The target is a CSD domain-containing protein from unclassified Gammaproteobacteria, possibly a single domain of the full protein.

Target sequence: MQHELEEGQTQGTVKWFSDKKGFGFICADEYEGDIFVHHKDIVGKGFRKLLVGQQVSFVAIDGDRGVQASEVRILA

Starting nanobody, numbered sequentially along the chain: DVQLVESGGGLVQPGGSLRLSCAASGRIDDDDFMGWFRQAPGKAREFVVAIVGTIIRTDAVSLEGRFTISRDNAKNTVYLQINSLRPEDTAVYYCASDDSVGGFLEQEPSDYTYWGQGTLVTVSS

Predicted complex (target, then binder):
């Protein structure tokens, strides 16, 4: 129930994240490649960061330089 | 500043393998991008593969998985293993690094700040 996704959202797992540089990558079954995430696209207040292995929801955006995640939320 | 020196190039037969090395003589953090590019005669420099942290970025479809990057942080060195070599792999291979904060996919030459002088790989016809 809490993990039910809104239309257009994808569930993924944080694969790697650099606190120092503020970016990382997510993997999801729907996508073959790793999905870029910038810390400013993580929903919430304060210091926005992710930890390896966290489950997240996000909206995938197909950009010029690959797939990016937006509206990233930690699920568990 | 960072200096990068590639080595391991040479003349090989089709179907052969090579391991290229890129030794860095400056500070390279695990979360900096390290990449390999190549340039065939008369062609633009093209992306081969990159590594940042535990993430490997490659165009696996275009290169058919024949190119593998690895990193030895203790030696401050990045490697490129090239298998099943073909004549079209003949090129100068360049190592590059980028220490930008908040970097993106880093698949264009303009994304990289530091460059080696290259090592020539020739695959005989």
């Amino acid at each position: 129930m809490q993990h039910e996704l809104e239309e257009g959202q994808t569930q993924g797992t944080v694969k790697w994240f650099s606190d120092k540089k503020g970016f990382g990558f997510i993997c999801a079954d729907e996508y073959e490649g790793d999905i870029f995430v910038h810390h400013k696209d993580i929903v919430g207040k304060g210091f926005r960061k992710l930890l390896v292995g966290q489950q997240v929801s996000f909206v995938a955006i197909d950009g010029d330089r690959g797939v990016q995640a937006s509206e990233v939320r930690i699920l568990a | 500043d960072v200096q990068l020196v590639e080595s391991g190039g040479g003349l090989v037969q089709p179907g052969g393998s090579l391991r290229l090395s890129c030794a860095a003589s400056g500070r390279i953090d695990d979360d900096d991008f390290m990449g390999w590019f190549r340039q065939a005669p008369g062609k633009a420099r093209e992306f081969v593969v990159a590594i940042v942290g535990t993430i490997i970025r490659t165009d696996a479809v275009s290169l058919e998985g024949r190119f593998t990057i690895s990193r030895d942080n203790a030696k401050n060195t990045v490697y490129l293993q090239i298998n099943s070599l073909r004549p079209e792999d003949t090129a100068v291979y360049y190592c590059a690094s980028d220490d930008s904060v908040g970097g993106f996919l880093e698949q264009e030459p303009s994304d990289y700040t530091y460059w080696g002088q290259g090592t020539l790989v020739t695959v005989s016809s």

The structures and binding effects described here, however plausible, are computed predictions and have not been measured.

## Round 1: Ile55Lys/Ser100Asn

The binder's Ile55, in CDR2, rests against the target's Lys15, Trp16 and Phe25, while Ser100 in CDR3 only grazes target Lys21. With Ile55Lys/Ser100Asn, predicted affinity is much lower than for the starting design, which remains the running best. No reliable binding arrangement emerges. The lysine is a plausible cause, since it brings charge to an aromatic patch beside another lysine.

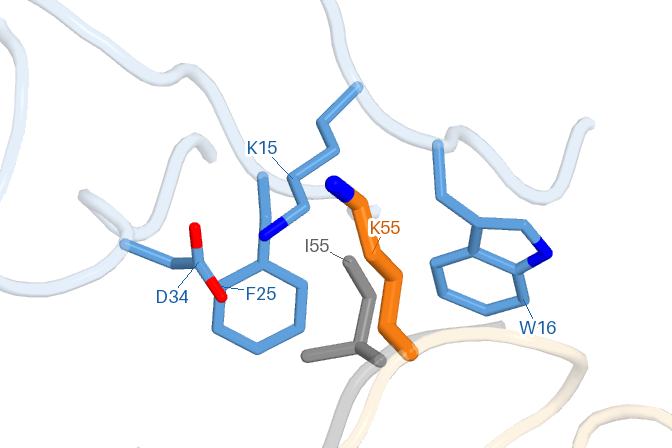
Ile55Lys overlaid on the earlier pose, with the old side chain gray, the new one orange, and target Lys15, Trp16, Phe25 and Asp34 blue. Here and below, any dashes link polar atoms that lie close in one sampled model; some don't hold up in repeat predictions, and the text doesn't count them.

## Round 2: Gly53Arg/Ile55Trp

Gly53Arg/Ile55Trp replaces a CDR2 glycine at the edge of the target's Trp16, along with the isoleucine that lies on that same ring. The variant is expected to be a weaker binder and is dropped. Its placement is uncertain. Both swaps add bulk, so crowding near Trp16 could outweigh any benefit of an extra aromatic ring.

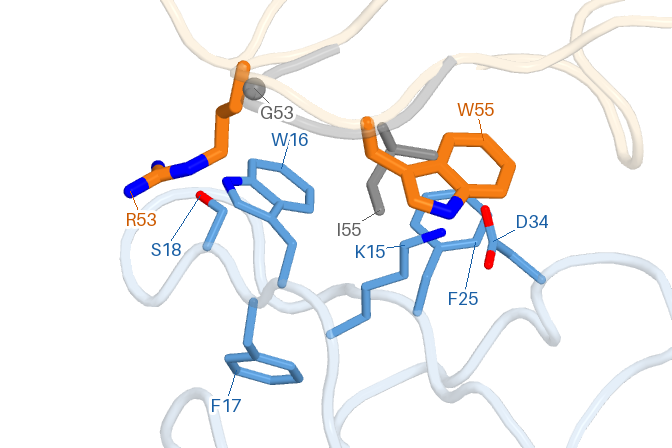
Gly53Arg/Ile55Trp overlaid on the earlier pose, near target Lys15, Trp16, Ser18 and Phe25.

## Round 3: Arg57Trp/Leu105Glu

Arg57 in CDR2 lies against target Phe25 and hydrogen-bonds to the backbone of target Asp34; Leu105 in CDR3 contacts target Arg65 and Gly66. By the model, Arg57Trp/Leu105Glu is far less likely to bind, and it is set aside. No dependable pose is found. Tryptophan probably cannot reproduce arginine's flexible reach to the backbone, and glutamate gives up leucine's nonpolar surface.

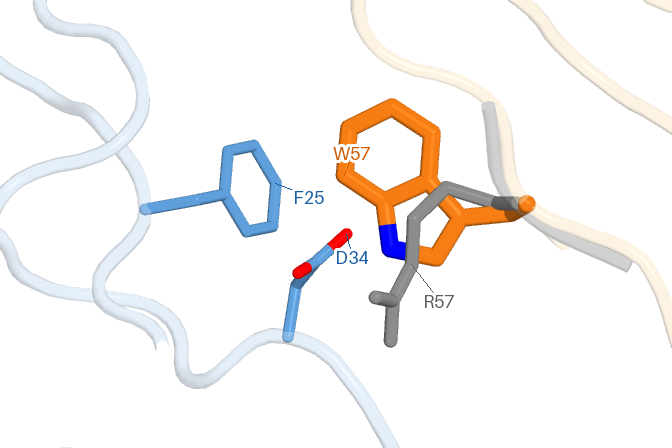
Arg57Trp overlaid on the earlier pose, beside target Phe25 and Asp34.

## Round 4: Thr54Gly/Ile55Val

Thr54Gly/Ile55Val trims two CDR2 neighbours: Thr54, which skims the target's Lys15 and Trp16, and Ile55, which sits on those residues and Phe25. Predicted affinity is lower, so the start stays the running best. The complex cannot be modelled confidently. Valine may cover too little of the aromatic patch, or glycine may loosen the loop.

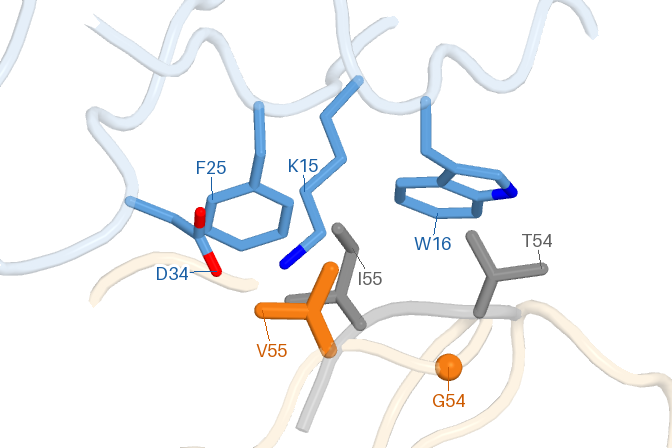
Thr54Gly/Ile55Val with target Lys15, Trp16 and Phe25.

## Round 5: Ile55Tyr/Ser100Tyr

Ile55Tyr/Ser100Tyr places one tyrosine at the contact with target Lys15, Trp16 and Phe25, and another where serine brushes target Lys21. A weaker binder is expected, and neither swap is kept. The pose is again unresolved. Alongside the tryptophan result, this suggests that a flat ring fits position 55 poorly, although Tyr100 could also be responsible.

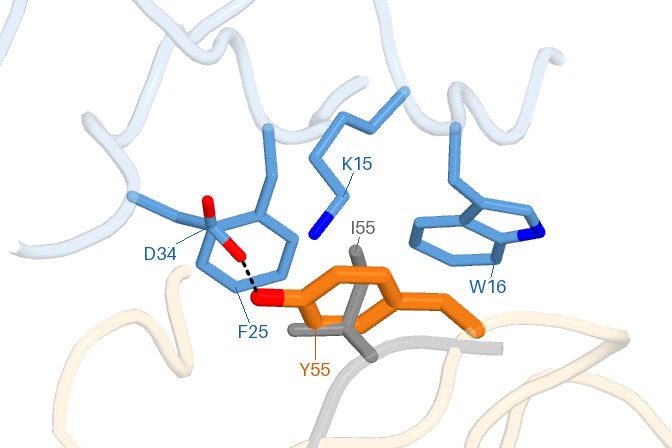
Ile55Tyr with target Lys15, Trp16 and Phe25.

## Round 6: Asp31Pro/Gly53Asp

Asp31 in CDR1 nestles against the target's Trp16, Ser18 and Lys21, hydrogen-bonds to Ser18, pairs with Lys20 and makes a backbone-mediated hydrogen bond with Lys21. Gly53 lightly touches target Trp16. Asp31Pro/Gly53Asp has far lower predicted affinity and is discarded. It yields no trustworthy pose. Proline lacks both a carboxylate and a backbone NH, so much of this polar network is presumably lost.

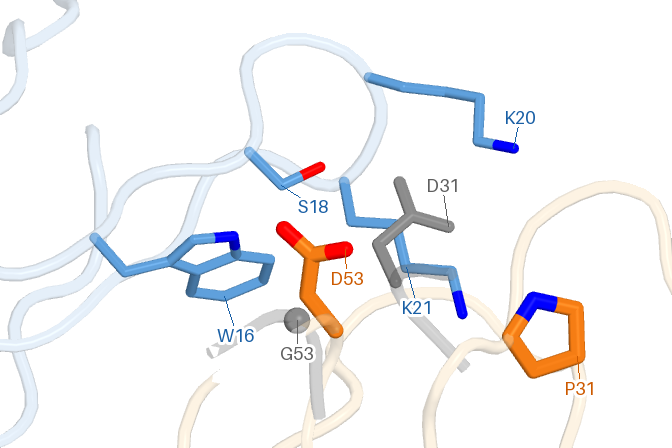
Asp31Pro/Gly53Asp overlaid on the earlier pose, near target Trp16, Ser18, Lys20 and Lys21.

## Round 7: Thr54Pro/Glu108Arg

Thr54Pro/Glu108Arg changes the threonine that skims target Lys15 and Trp16, and a CDR3 glutamate with no consistent target contact. Predicted affinity is higher, and the variant becomes the running best. Pro54 now rests on Trp16, while Arg108 lies against target Arg65 despite their like charges. Proline's ring suits an aromatic face and may stiffen CDR2, though the credit cannot be divided between the swaps.

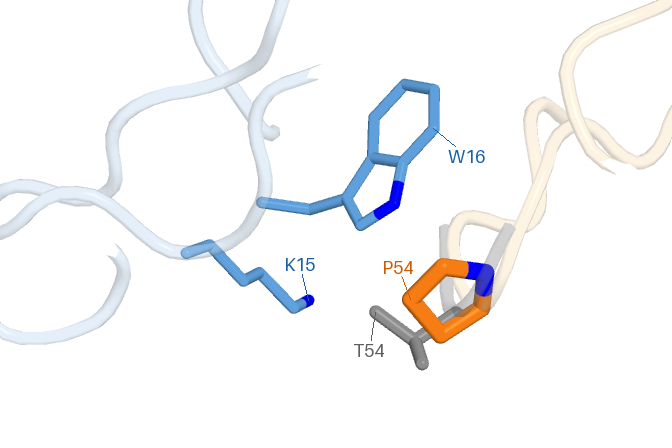
Thr54Pro with target Lys15 and Trp16.

## Round 8: Asp32Gln/Phe104Trp

The binder's Asp32, in CDR1, forms a salt bridge with target Lys21, and Phe104 in CDR3 contacts target Phe36, Arg65, Gly66 and Gln68. Asp32Gln/Phe104Trp is less likely to bind, by the model, and is not retained. Gln32 merely grazes Lys21, which pairs with binder Asp99 instead, and Trp104 keeps only the Arg65 contact. The replacement salt bridge apparently does not offset these changes.

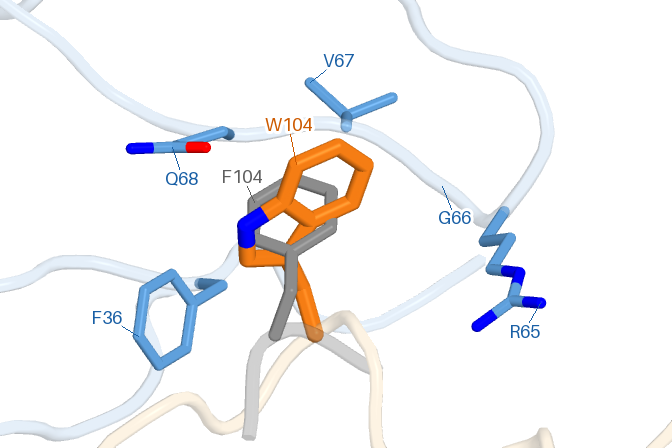
Phe104Trp with target Phe36, Arg65, Gly66 and Gln68.

## Round 9: Gly53Val/Phe104Arg

Gly53Val/Phe104Arg alters the glycine bordering target Trp16 and the phenylalanine lying between target Phe36 and the Arg65 loop. The design is expected to be a much weaker binder, leaving the running best unchanged. No convincing pose appears. Arg104 may be repelled by Arg65, and the setbacks with arginine, aspartate and valine at 53 suggest that this position needs glycine's small size or backbone freedom.

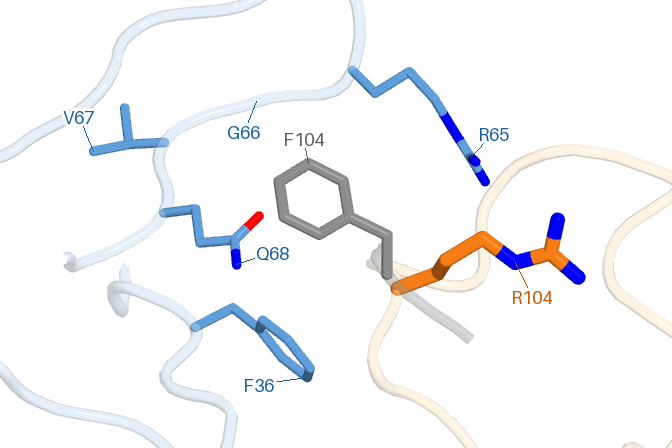
Phe104Arg overlaid on the earlier pose, near target Phe36, Arg65, Gly66 and Gln68.

## Round 10: Ile55Thr/Ile56Tyr

Ile55Thr/Ile56Tyr replaces adjacent CDR2 isoleucines, the first seated on target Lys15, Trp16 and Phe25, the second just reaching target Asp34. Predicted affinity is much lower, and the pair is dropped. The model cannot place this variant reliably. Threonine keeps isoleucine's branching but is shorter and polar, which probably suits the aromatic surface badly; the tyrosine's share is unknown.

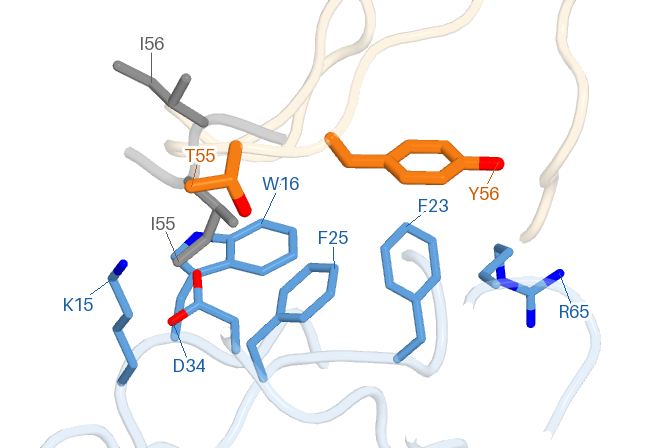
Ile55Thr/Ile56Tyr with target Lys15, Trp16, Phe25 and Asp34.

## Round 11: Asp32Thr/Ile55Asp

Asp32Thr/Ile55Asp takes the acid away from target Lys21 and puts one where isoleucine meets target Lys15, Trp16 and Phe25. By the model, the variant is far less likely to bind, and it is rejected. Its pose is indeterminate. Any attraction to Lys15 seems insufficient to pay for a lost salt bridge and a charge pressed against aromatic rings.

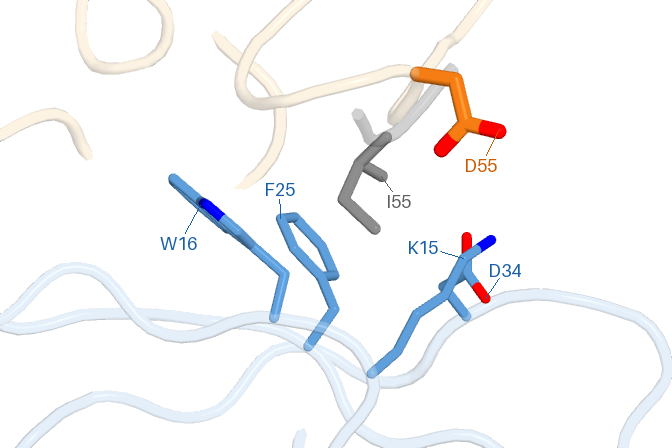
Ile55Asp with target Lys15, Trp16, Phe25 and Asp34.

## Round 12: Arg57Gly/Leu105Ala

Arg57Gly/Leu105Ala cuts back the arginine that engages target Phe25 and Asp34 and the leucine that covers target Arg65 and Gly66. The result is expected to be a weaker binder, so both original residues stay. Gly57 has no persistent contact, and Ala105 hardly reaches Arg65. The lost packing and hydrogen bond offer a likely explanation.

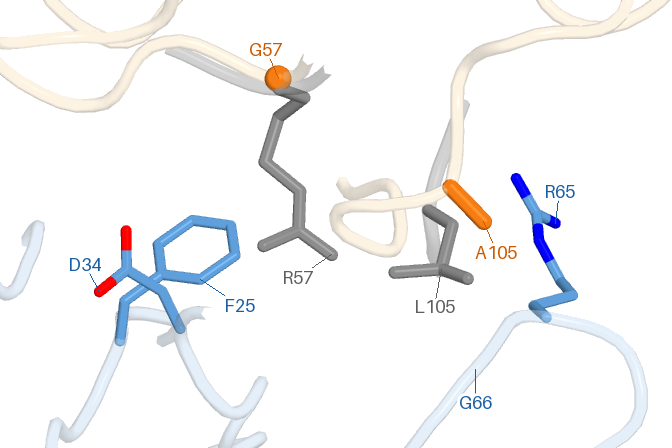
Arg57Gly/Leu105Ala with target Phe25, Asp34, Arg65 and Gly66.

## Round 13: Phe104Gly/Gln107Arg

Phe104Gly/Gln107Arg removes the ring that touches target Phe36, Arg65, Gly66 and Gln68, and changes a CDR3 glutamine that has no regular contact. Predicted affinity is higher, making this the running best. Gly104 only brushes Arg65, Arg107 makes no lasting contact, and binder Arg108 stops packing against Arg65. Binder Gly102 gains a backbone-to-backbone hydrogen bond with target Lys21. The contacts do not readily explain the gain, though glycine may let CDR3 settle more comfortably.

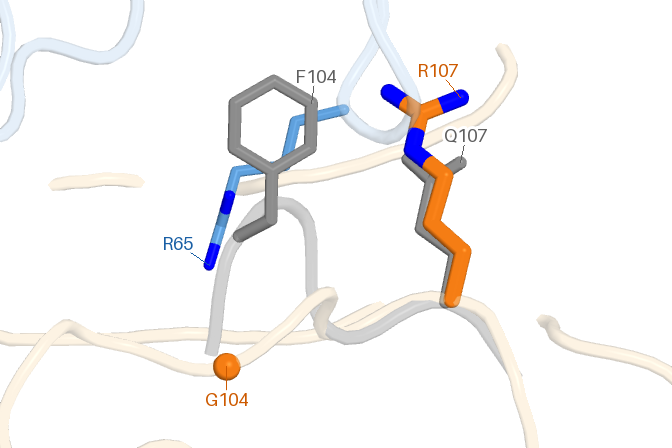
Phe104Gly/Gln107Arg near target Arg65, with the old binder overlaid on the new pose.

## Round 14: Asp29Glu/Gly102Leu

Asp29 in CDR1 pairs with target Lys20, and Gly102 holds the backbone bond to target Lys21. Asp29Glu/Gly102Leu is more likely to bind, by the model, and takes over as the running best. Glu29 only grazes Lys20, while Leu102 makes a backbone-mediated hydrogen bond with target Arg65. Binder Val101 gains contact with target Phe23 and Phe36, and the Gly103 backbone bonds to target Gln68. Better seating of CDR3 on the aromatic surface may account for the improvement.

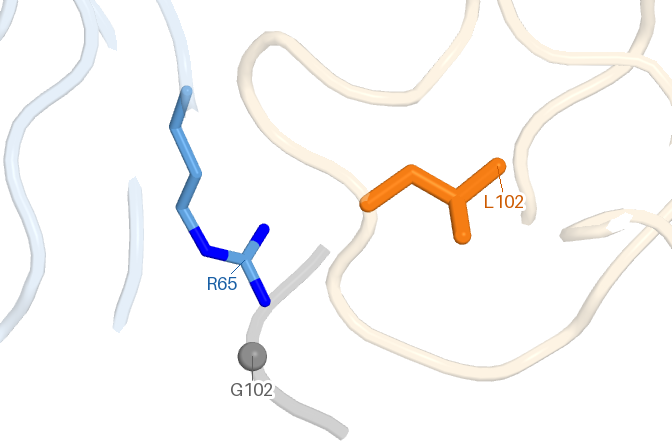
Gly102Leu near target Arg65, with the old binder overlaid on the new pose.

## Round 15: Asp31Ser/Phe33Ala

The binder's Asp31 now pairs with both target Lys20 and Lys21, hydrogen-bonds to Ser18 and Lys21, and touches Trp16 and Phe23. Its CDR1 neighbour Phe33 also lies on Phe23. For Asp31Ser/Phe33Ala, predicted affinity is far lower, and the swaps are abandoned. Ser31 retains only packing against Trp16 and Lys21, Ala33 loses contact, and the binder shifts. Val101 leaves target Phe23 and Phe36, and Val52 leaves Phe25. New contacts from binder Glu29, Ser100 and Leu105 apparently cannot replace the CDR1 anchor.

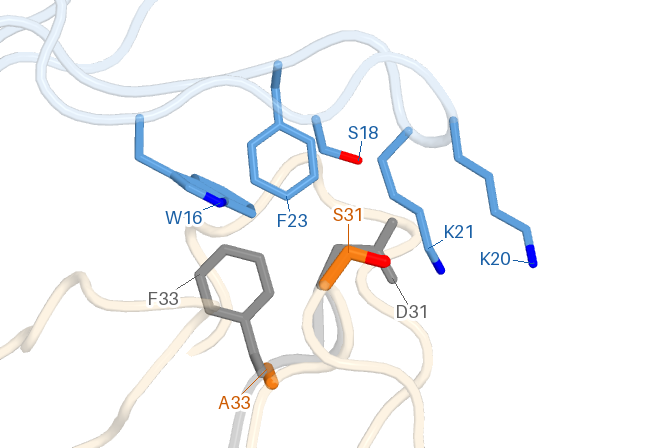
Asp31Ser/Phe33Ala with target Trp16, Ser18, Lys20, Lys21 and Phe23.

## Round 16: Leu102Ile/Gly104Glu

Leu102Ile/Gly104Glu changes the leucine hydrogen-bonded to target Arg65 and the glycine that skims it. A weaker binder is expected, so the running best stands. Ile102 contacts target Phe23 instead, and Glu104 lies against Arg65 without forming a salt bridge. Binder Gly103 loses its bond to target Gln68, and binder Arg108 approaches the like charge of Arg65. Either swap could be distorting the loop.

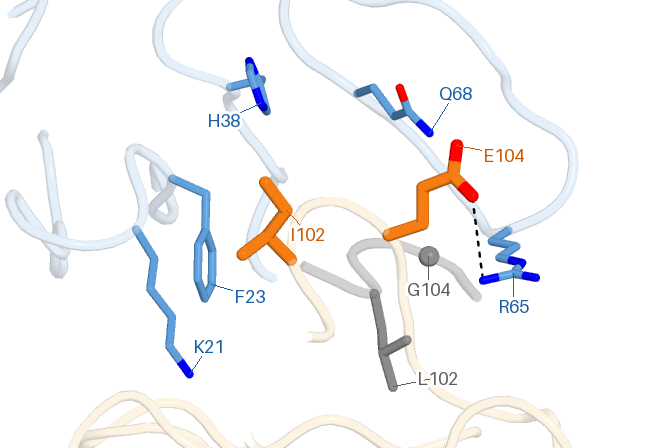
Leu102Ile/Gly104Glu with target Phe23, Arg65 and Gln68.

## Round 17: Leu102Arg/Gly104Asp

Leu102Arg/Gly104Asp puts charges at the same two positions, where leucine bonds to target Arg65 and glycine lightly touches it. Predicted affinity is lower, and neither swap is carried forward. Arg102 finds no stable partner, and Gly103 again loses target Gln68. Binder Asp104 and Arg108 lie against Arg65, and Asp111 pairs with it. Those additions seem not to compensate for disturbing the leucine and glycine arrangement.

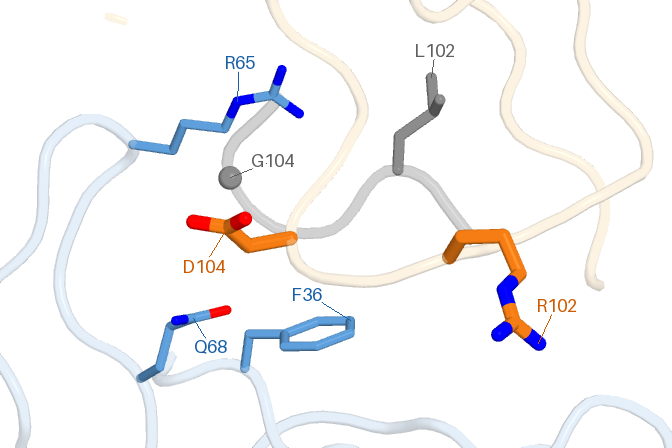
Leu102Arg/Gly104Asp with target Phe36, Arg65 and Gln68.

## Round 18: Ser100Arg/Glu106Ile

Ser100Arg/Glu106Ile changes two CDR3 residues that have no consistent target contact in the running best. The variant is expected to be a stronger binder and is kept. Arg100 still has no steady partner, and Ile106 just reaches target Arg65. Nearby, binder Leu102 packs against Arg65, Leu105 forms a backbone-to-backbone hydrogen bond with it, and Arg107 bonds to the backbone of target Asp64, while the Gly103 bond to Gln68 is lost. The benefit is probably indirect, arising from a reshaped CDR3.

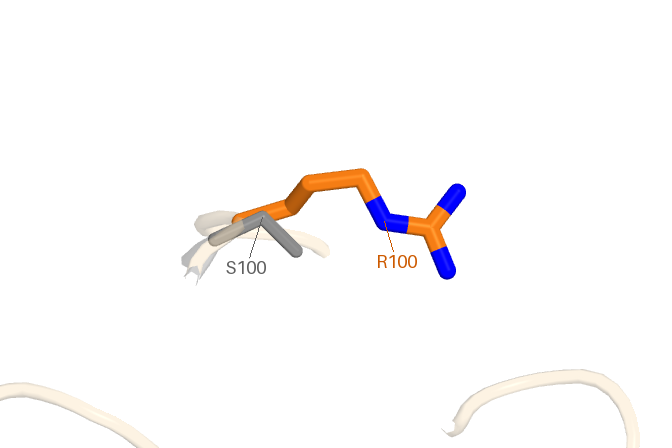
Ser100Arg, with no target residue close enough to be drawn.

## What the target wants from a binder

The round 18 design is the best overall, with a confidently modelled interface and much higher predicted affinity than the start. It carries Asp29Glu/Thr54Pro/Ser100Arg/Gly102Leu/Phe104Gly/Glu106Ile/Gln107Arg/Glu108Arg.

Final sequence: DVQLVESGGGLVQPGGSLRLSCAASGRIEDDDFMGWFRQAPGKAREFVVAIVGPIIRTDAVSLEGRFTISRDNAKNTVYLQINSLRPEDTAVYYCASDDRVLGGLIRRPSDYTYWGQGTLVTVSS

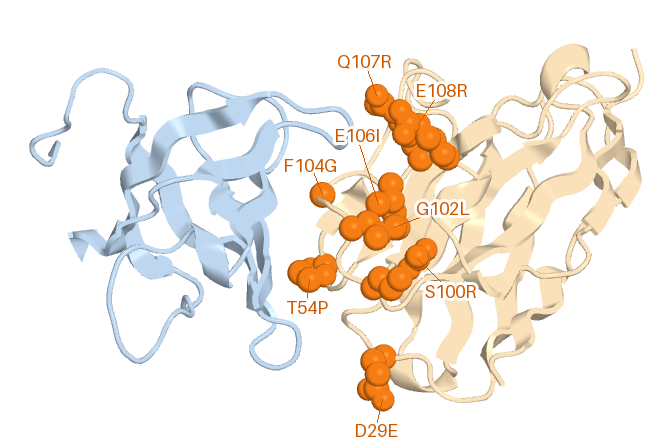
The final complex, with the target pale blue, the binder pale orange and side chains that differ from the start as orange spheres.

Because every swap was tested with a partner, preferences at single positions remain inferences. The predictions favor an acidic CDR1 facing the target's Lys20 and Lys21. Binder Asp31 pairs with both and hydrogen-bonds to Ser18, flanked by Glu29, which pairs with Lys20 in the final model, and Asp32, which pairs with Lys21.

Over the target's aromatic Trp16, Phe23, Phe25 and Phe36, they favor closely fitting nonpolar side chains: binder Phe33, Val52, Pro54, Ile55 and Val101. Glycine is preferred at 53, and Arg57 supplies both packing on target Phe25 and a hydrogen bond to the Asp34 backbone.

At the target's Asp64 and Arg65, loop shape and backbone hydrogen bonds appear to matter more than simple charge matching. The favored CDR3 has leucines at 102 and 105 against Arg65, glycine at 104, Arg107 reaching the Asp64 backbone and Asp111 pairing with Arg65.

The predictions argue against neutralising binder Asp31 or Asp32, adding a side chain at 53, cutting back Phe33, Arg57 or Leu105, and placing charge at 102 or 104. Ile55 is best left in place, since every variant with a charged, polar, aromatic or smaller replacement is predicted to bind more weakly.